The target is 3-dehydroquinate dehydratase from Pentapetalae, possibly just one domain of it.

Target sequence: MAFQKNLLVCAPISCGSVEETLASMEKAKAEGADLVELRLDSMSFSHISQLHYLITQRSLPTILSLRYGGLKVGGI

Starting binder, an 85-residue minibinder: QRFYRYSEDVPPGFRDPEKAIIYLLEGEDGPEEVPLSPEERKEAIEEMVEKLAEKLGDSPESVRAFLSLLPSEDVLFLVLLRRKN

Structure prediction before any mutation:
């Protein structure tokens, strides 16, 4: 039974405001997502407290993602 | 916008606070987890902290505090690395 849950449905979110982002999480949850990805590269937030608030108010497990191109790791 | 899937093996940080930050290689077949040494991980975290602080107009210290307080049970921070040719 647990093996059948090897794949999780993730909804990517790139909304601009904190409130729009939280609303999109609720919509994704209602549509069957298991978690969300907040793409920080495109966010319009301008203060760390906005991220802290998003995390405290989250309605799903949350991935915070950031594109990073300067690290050298074994052939990367 | 299109939903996509992660395997249960992708979010090990949800079960291990020391691995709340995971680095994925962005490639043709989708993201793959990159095994980093402790030194490489620390270096990547420091550069990520600087990038995020600059983007938010905030201090690296504030960003580090935020990252140290992430609820690792259900919050994961992913760094997407670009493949280089």

All structures and outcomes here are computed predictions, and none has been tested at the bench.

## Trial 1: E8D and F77I

E8D with F77I yields a binder predicted to grip the target about as firmly as the starting design. Binder position 8, in a loop, only skims the target's N-terminal end with either acid. The binder's strand residue F77 lies against target L40, L64 and L66, whereas the smaller isoleucine just grazes L64. Losing that hydrophobic contact costs surprisingly little, and the structure doesn't say why. Neither mutation is kept.

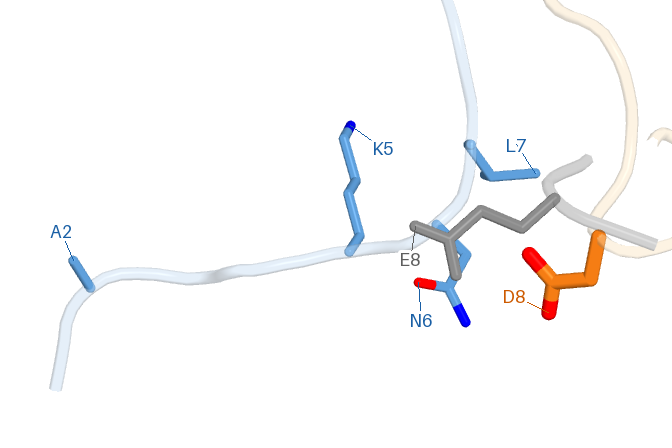
E8D beside target K5, N6 and L7, with the old side chain in gray, the new one in orange and target residues in blue. Dashes in these pictures mark polar contacts in a single prediction; the text counts only contacts that most of the models share.

## Trial 2: R5H

R5H seems not to matter for predicted binding. On the binder's first strand, arginine rests against target L7, and histidine touches both L7 and V9. These neighbors are nonpolar, so the arginine's charge probably contributes little. The starting design stays.

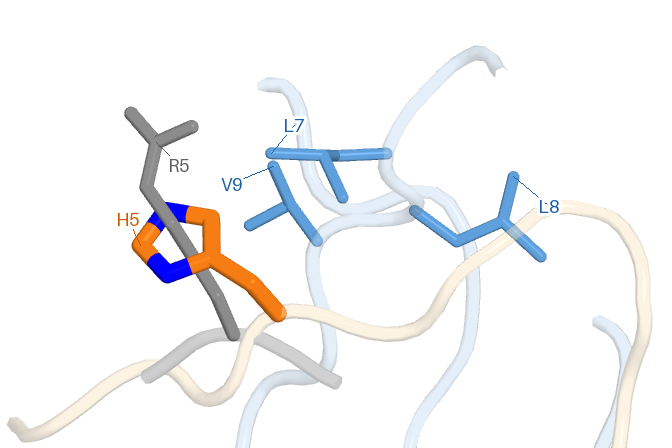
R5H with target L7, L8 and V9.

## Trial 3: F3M and L56M

With F3M and L56M, modelled binding holds steady. Methionine at binder position 3 keeps the ring's contact with target V9. On the binder's first helix, L56 meets target M43, F45, H47 and I48; M56 keeps F45 and I48 and trades the others for L51. Both swaps preserve hydrophobic character, which may explain the tolerance. Neither is carried forward.

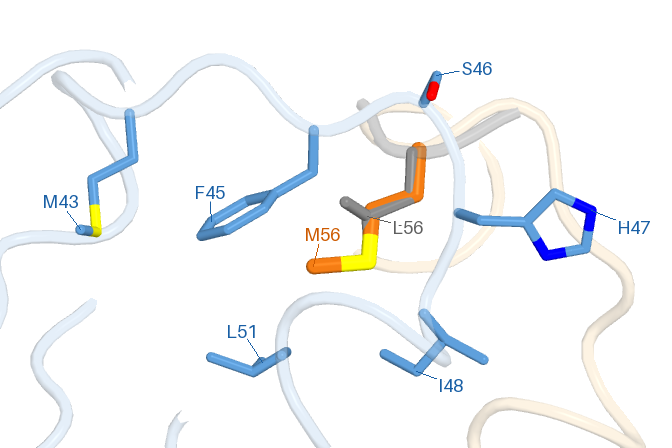
L56M among target M43, F45, S46, H47, I48 and L51.

## Trial 4: V75Y

V75Y, within the binding region, disfavors binding in the model. V75 sits on the binder's fourth strand, which pairs with the target's strand from T62 onward, and nestles against target I55 and R58. Tyrosine loses both and merely brushes T62, while binder P71 also comes away from I55 and R58. The ring is probably too large for this spot, and valine stays.

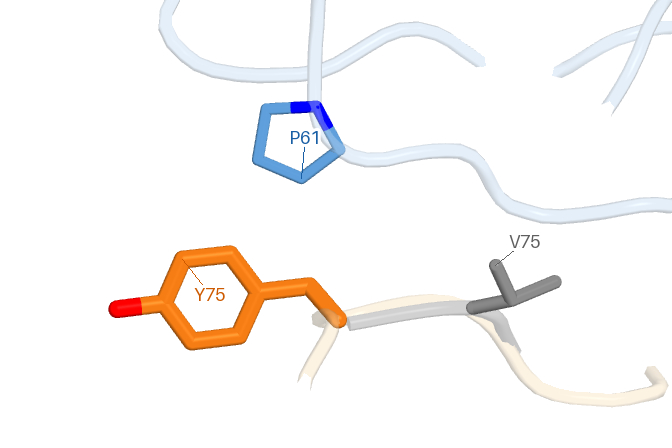
V75Y near target P61, with the old binder laid onto the new pose.

## Trial 5: L36Y

According to the prediction, L36Y makes the binder no better or worse at holding the target. Leucine in this binder loop only skims target L71 and V73, and tyrosine finds no lasting partner. There seems to have been little to lose, and the mutation is dropped.

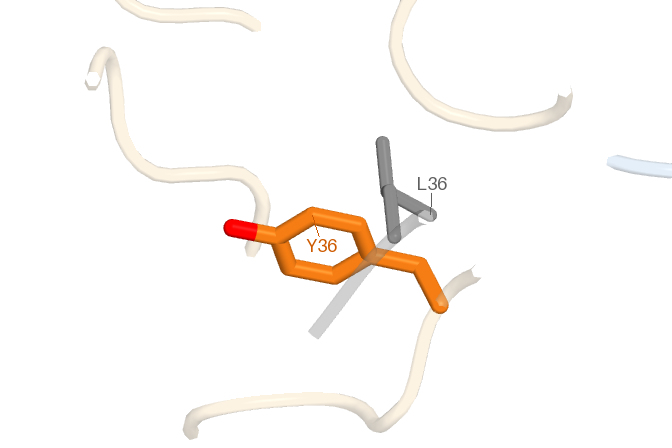
L36Y, with the old binder laid onto the new pose and no target residue near enough to draw.

## Trial 6: F3V and A44Y

In the F3V and A44Y variant, the predicted interaction is preserved. The binder's V3 gives up target V9, while Y44 on the first helix settles against target Y68 and L71, which alanine hardly reaches. A loss may offset a gain, or neither may matter much. The starting design remains the best so far.

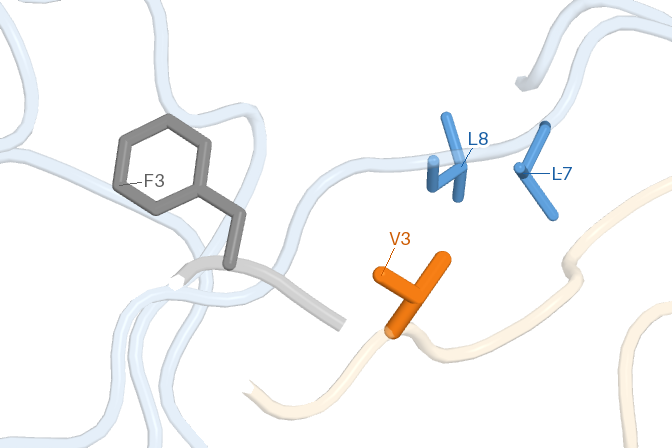
F3V near target L7 and L8, with the old binder laid onto the new pose.

## Trial 7: L78M and L80K

L78M with L80K yields a binder predicted to grip the target more firmly. Both sit on the binder's fourth strand and keep their backbone hydrogen bonds, M78 to target L64 and L66, and K80 to target L66 and Y68. Methionine retains leucine's contacts with target I63 and S65 and also reaches E37.

L80 offers only its backbone, but lysine lies along target S65 and R67 and forms a salt bridge with E37, despite the like charge of target R39 nearby. This face of the target's sheet is polar, so the salt bridge is an attractive explanation, although neither mutation is tested alone. Both are carried forward.

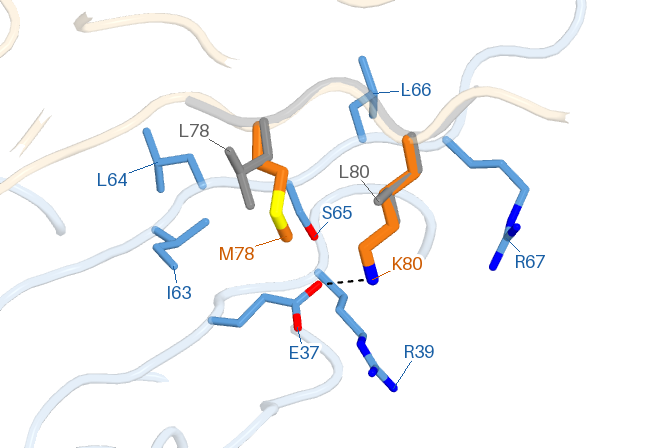
L80K and L78M against target E37, R39 and I63 through R67.

## Trial 8: R5W and D74G

R5W with D74G seems to hurt predicted binding relative to the best design so far. Tryptophan touches target L7 and V9, just as the binder's arginine now does. D74, in the loop before the binder's fourth strand, forms a salt bridge with target R58 and leans on P61; glycine keeps only the backbone hydrogen bond to T62. That loss, perhaps with added flexibility, is the likelier cause, though the mutations aren't separated. Both are discarded.

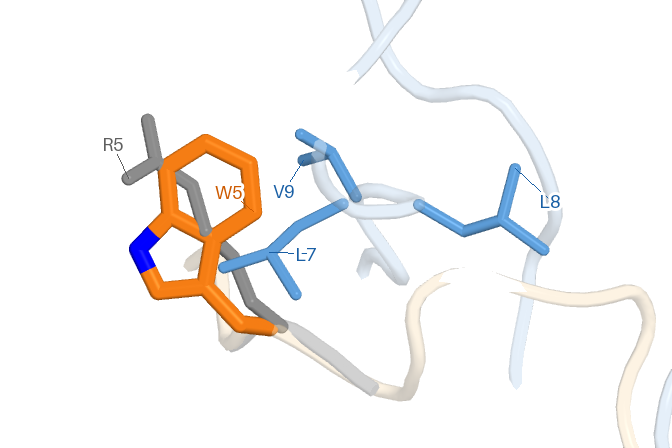
R5W with target L7, L8 and V9.

## Trial 9: V10I and F66M

With V10I and F66M, modelled binding drops. The binder's loop residue V10 touches target L8, and isoleucine lets go of it. On the binder's second helix, F66 covers a hydrophobic patch formed by target I48, L51, H52, I55 and L64, of which methionine reaches only I48 and L51. A slim, flexible chain probably cannot fill in for the broad ring, although V10I may share the blame. Neither is kept.

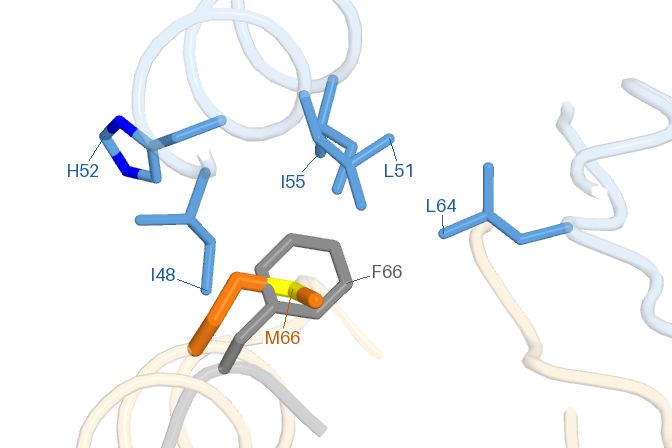
F66M facing target I48, L51, H52, I55 and L64.

## Trial 10: D74W and K80W

D74W and K80W, both within the binding region, strongly disfavor binding in the prediction. The binder no longer has a reliable placement on the target, so new contacts cannot be read. The mutations remove its salt bridges to target R58 and E37 and put bulky rings near both ends of the paired strand. Lost charge pairing and crowding are both plausible causes, and the pair is discarded.

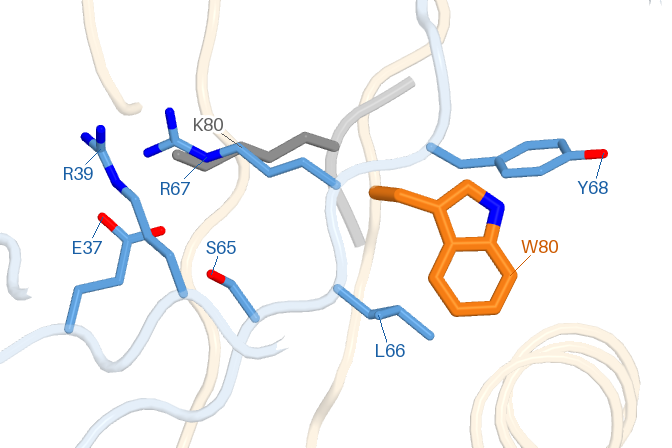
K80W with target E37, R39 and S65 through Y68.

## Trial 11: Y23F

According to the prediction, Y23F makes the binder better at holding the target. Neither ring, on the binder's second strand, makes a lasting target contact. The gains appear elsewhere: binder L52 meets target L51, binder L56 regains target F45, and binder D58 hydrogen-bonds to the backbone of target I48. Removing the hydroxyl may let the binder's own fold settle differently, but local contacts don't explain the result. Y23F is carried forward.

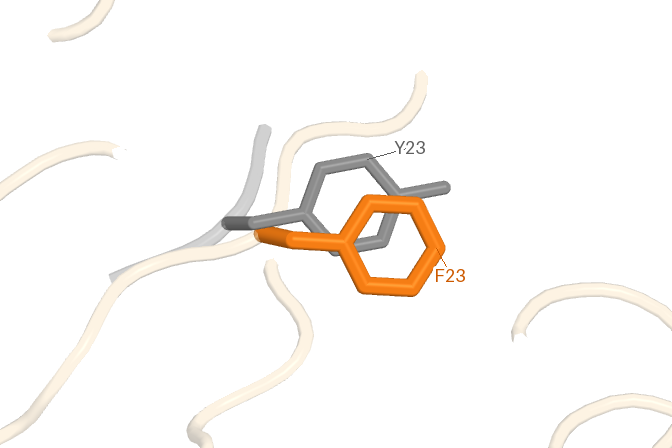
Y23F, with no target residue near enough to draw.

## Trial 12: V75A

In the V75A variant, the predicted interaction is weakened. Alanine loses the binder valine's hold on target I55 and R58, only grazing I55 and T62, and a new contact from binder L70 to I55 evidently doesn't compensate. Since tyrosine also fares worse, the site appears to need a side chain of about valine's size, whose branching also suits a strand. V75 stays.

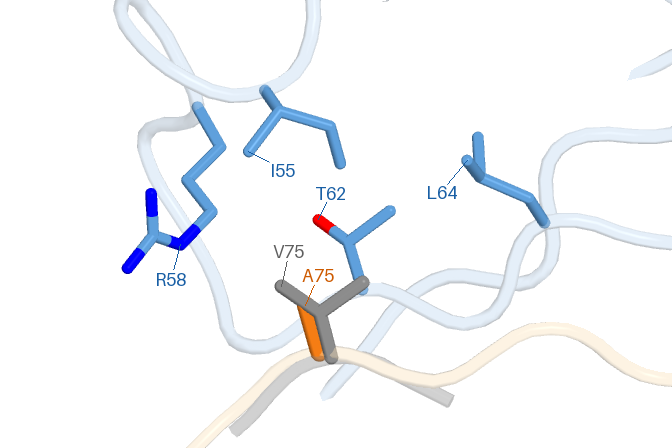
V75A with target I55, R58, T62 and L64.

## Trial 13: E43K and E47N

E43K with E47N yields a binder expected to grip the target about as firmly as the best design so far. Both lie on the binder's first helix. K43 reaches target I76, where glutamate has no steady partner, and N47 keeps glutamate's hydrogen bond and contact with target Y68. That bond apparently needs no negative charge. Neither mutation is adopted.

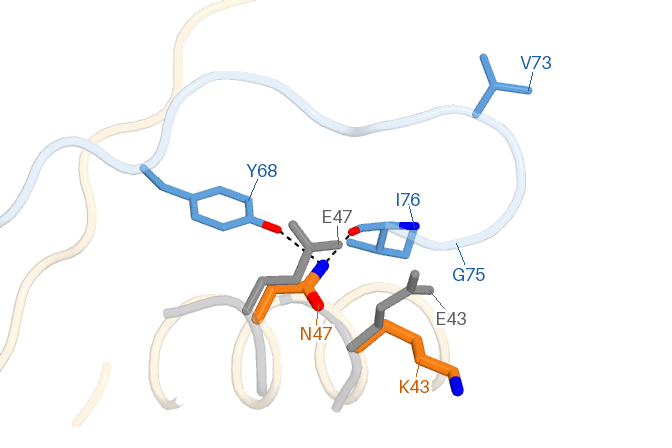
E47N and E43K with target Y68, V73, G75 and I76.

## Trial 14: R2K and L56K

R2K with L56K seems not to matter for predicted binding. Binder R2 only skims target C10 through P12, and lysine there makes no lasting contact. Binder K56 abandons leucine's contacts with target M43, F45, H47, I48 and L51, instead hydrogen-bonding to S46 and the backbone of L40 and M43. This target loop seems to accept either nonpolar contact, as with leucine and methionine, or a hydrogen-bond donor. The best design so far is unchanged.

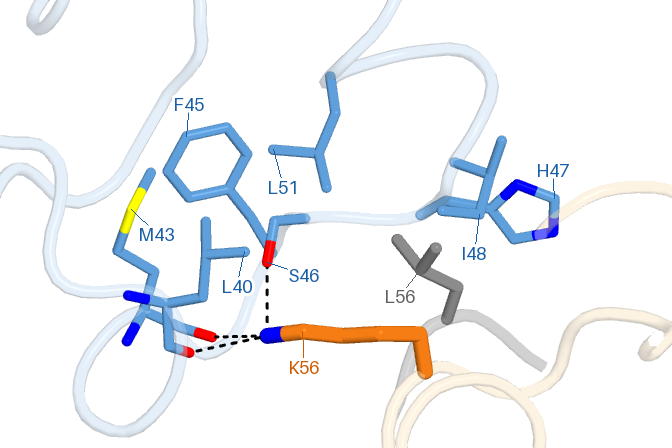
L56K among target L40, M43, F45 through I48, and L51.

## Trial 15: V34I and L81I

With V34I and L81I, modelled binding rises. In a binder loop, the slightly larger I34 makes proper contact with target I76, which valine only brushes. On the fourth strand, I81 keeps leucine's contacts with target Y68 and L71 and adds G70. Binder A44 and E47 also meet target L71, and E47 trades its hydrogen bond to target Y68 for one to the backbone of K72. A snugger fit to the target's C-terminal loop is the likely gain, though it can't be assigned to either mutation. Both are carried forward.

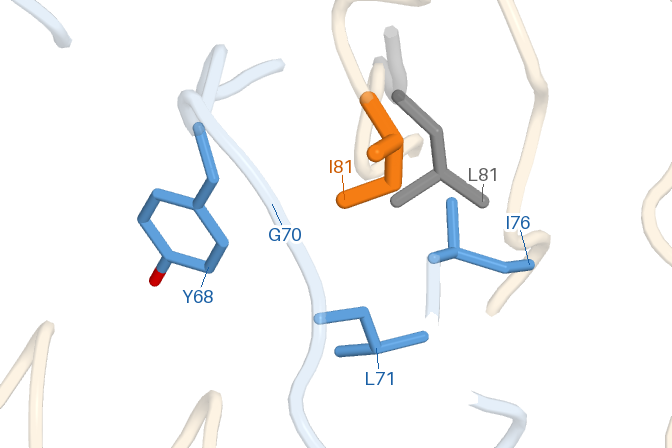
L81I with target Y68, G70, L71 and I76.

## Trial 16: E26Y and I81S

E26Y and I81S, within the binding region, disfavor binding in the model. E26, on the binder's second strand, forms a salt bridge with target R67, while tyrosine finds no partner. The small, polar S81 hardly reaches target Y68 and L71, and binder R82 loses its backbone hydrogen bond to Y68. Either loss could account for the decline, and both mutations are discarded.

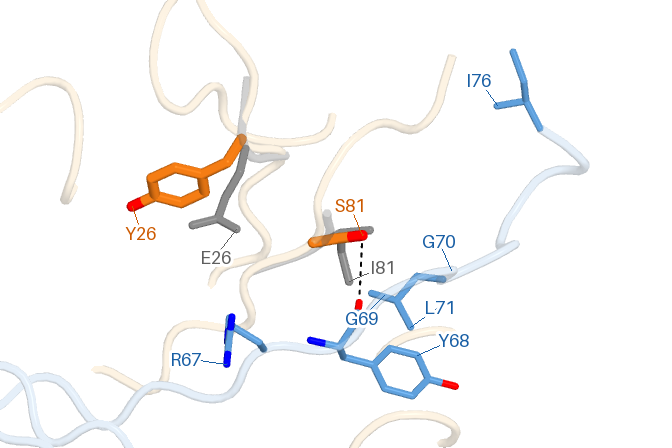
I81S and E26Y with target R67 through L71, and I76.

## The final design

The best design overall comes from trial 15 and carries Y23F, V34I, L78M, L80K and L81I. It is predicted to bind far better than the start, with a confidently modelled interface.

Final sequence: QRFYRYSEDVPPGFRDPEKAIIFLLEGEDGPEEIPLSPEERKEAIEEMVEKLAEKLGDSPESVRAFLSLLPSEDVLFMVKIRRKN

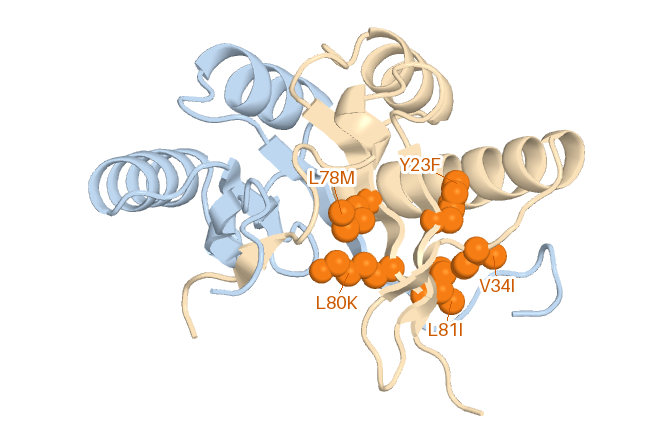
The whole final complex, with the target in pale blue, the binder in pale orange and the side chains that differ from the start as orange spheres.

## What this target wants

The predictions favor a binder that extends the target's sheet, pairing its first strand with target L8 and C10 and its fourth with target T62 through Y68. Around that backbone they favor complementary charges: binder D74 against target R58, K80 against target E37, and E26 against target R67. Each was tested only alongside another mutation, so their individual worth is inferred.

The favored hydrophobic residues are closely sized: valine at binder 75 against target I55, phenylalanine at 66 over the target helix from I48 to I55, methionine at 78 beside target I63, and isoleucines at 34 and 81 against the target's C-terminal loop. Phenylalanine also does better than tyrosine at binder 23, apparently indirectly. Binder positions 2, 3, 8, 36, 43, 44, 47, 56 and 77 tolerate the substitutions tried, and position 5 accepts histidine.

The clearest thing to avoid is a much larger or smaller residue at binder 75. The predictions also argue against designs that remove the salt bridges, put tryptophans at both 74 and 80, or give up nonpolar coverage at 66 or 81.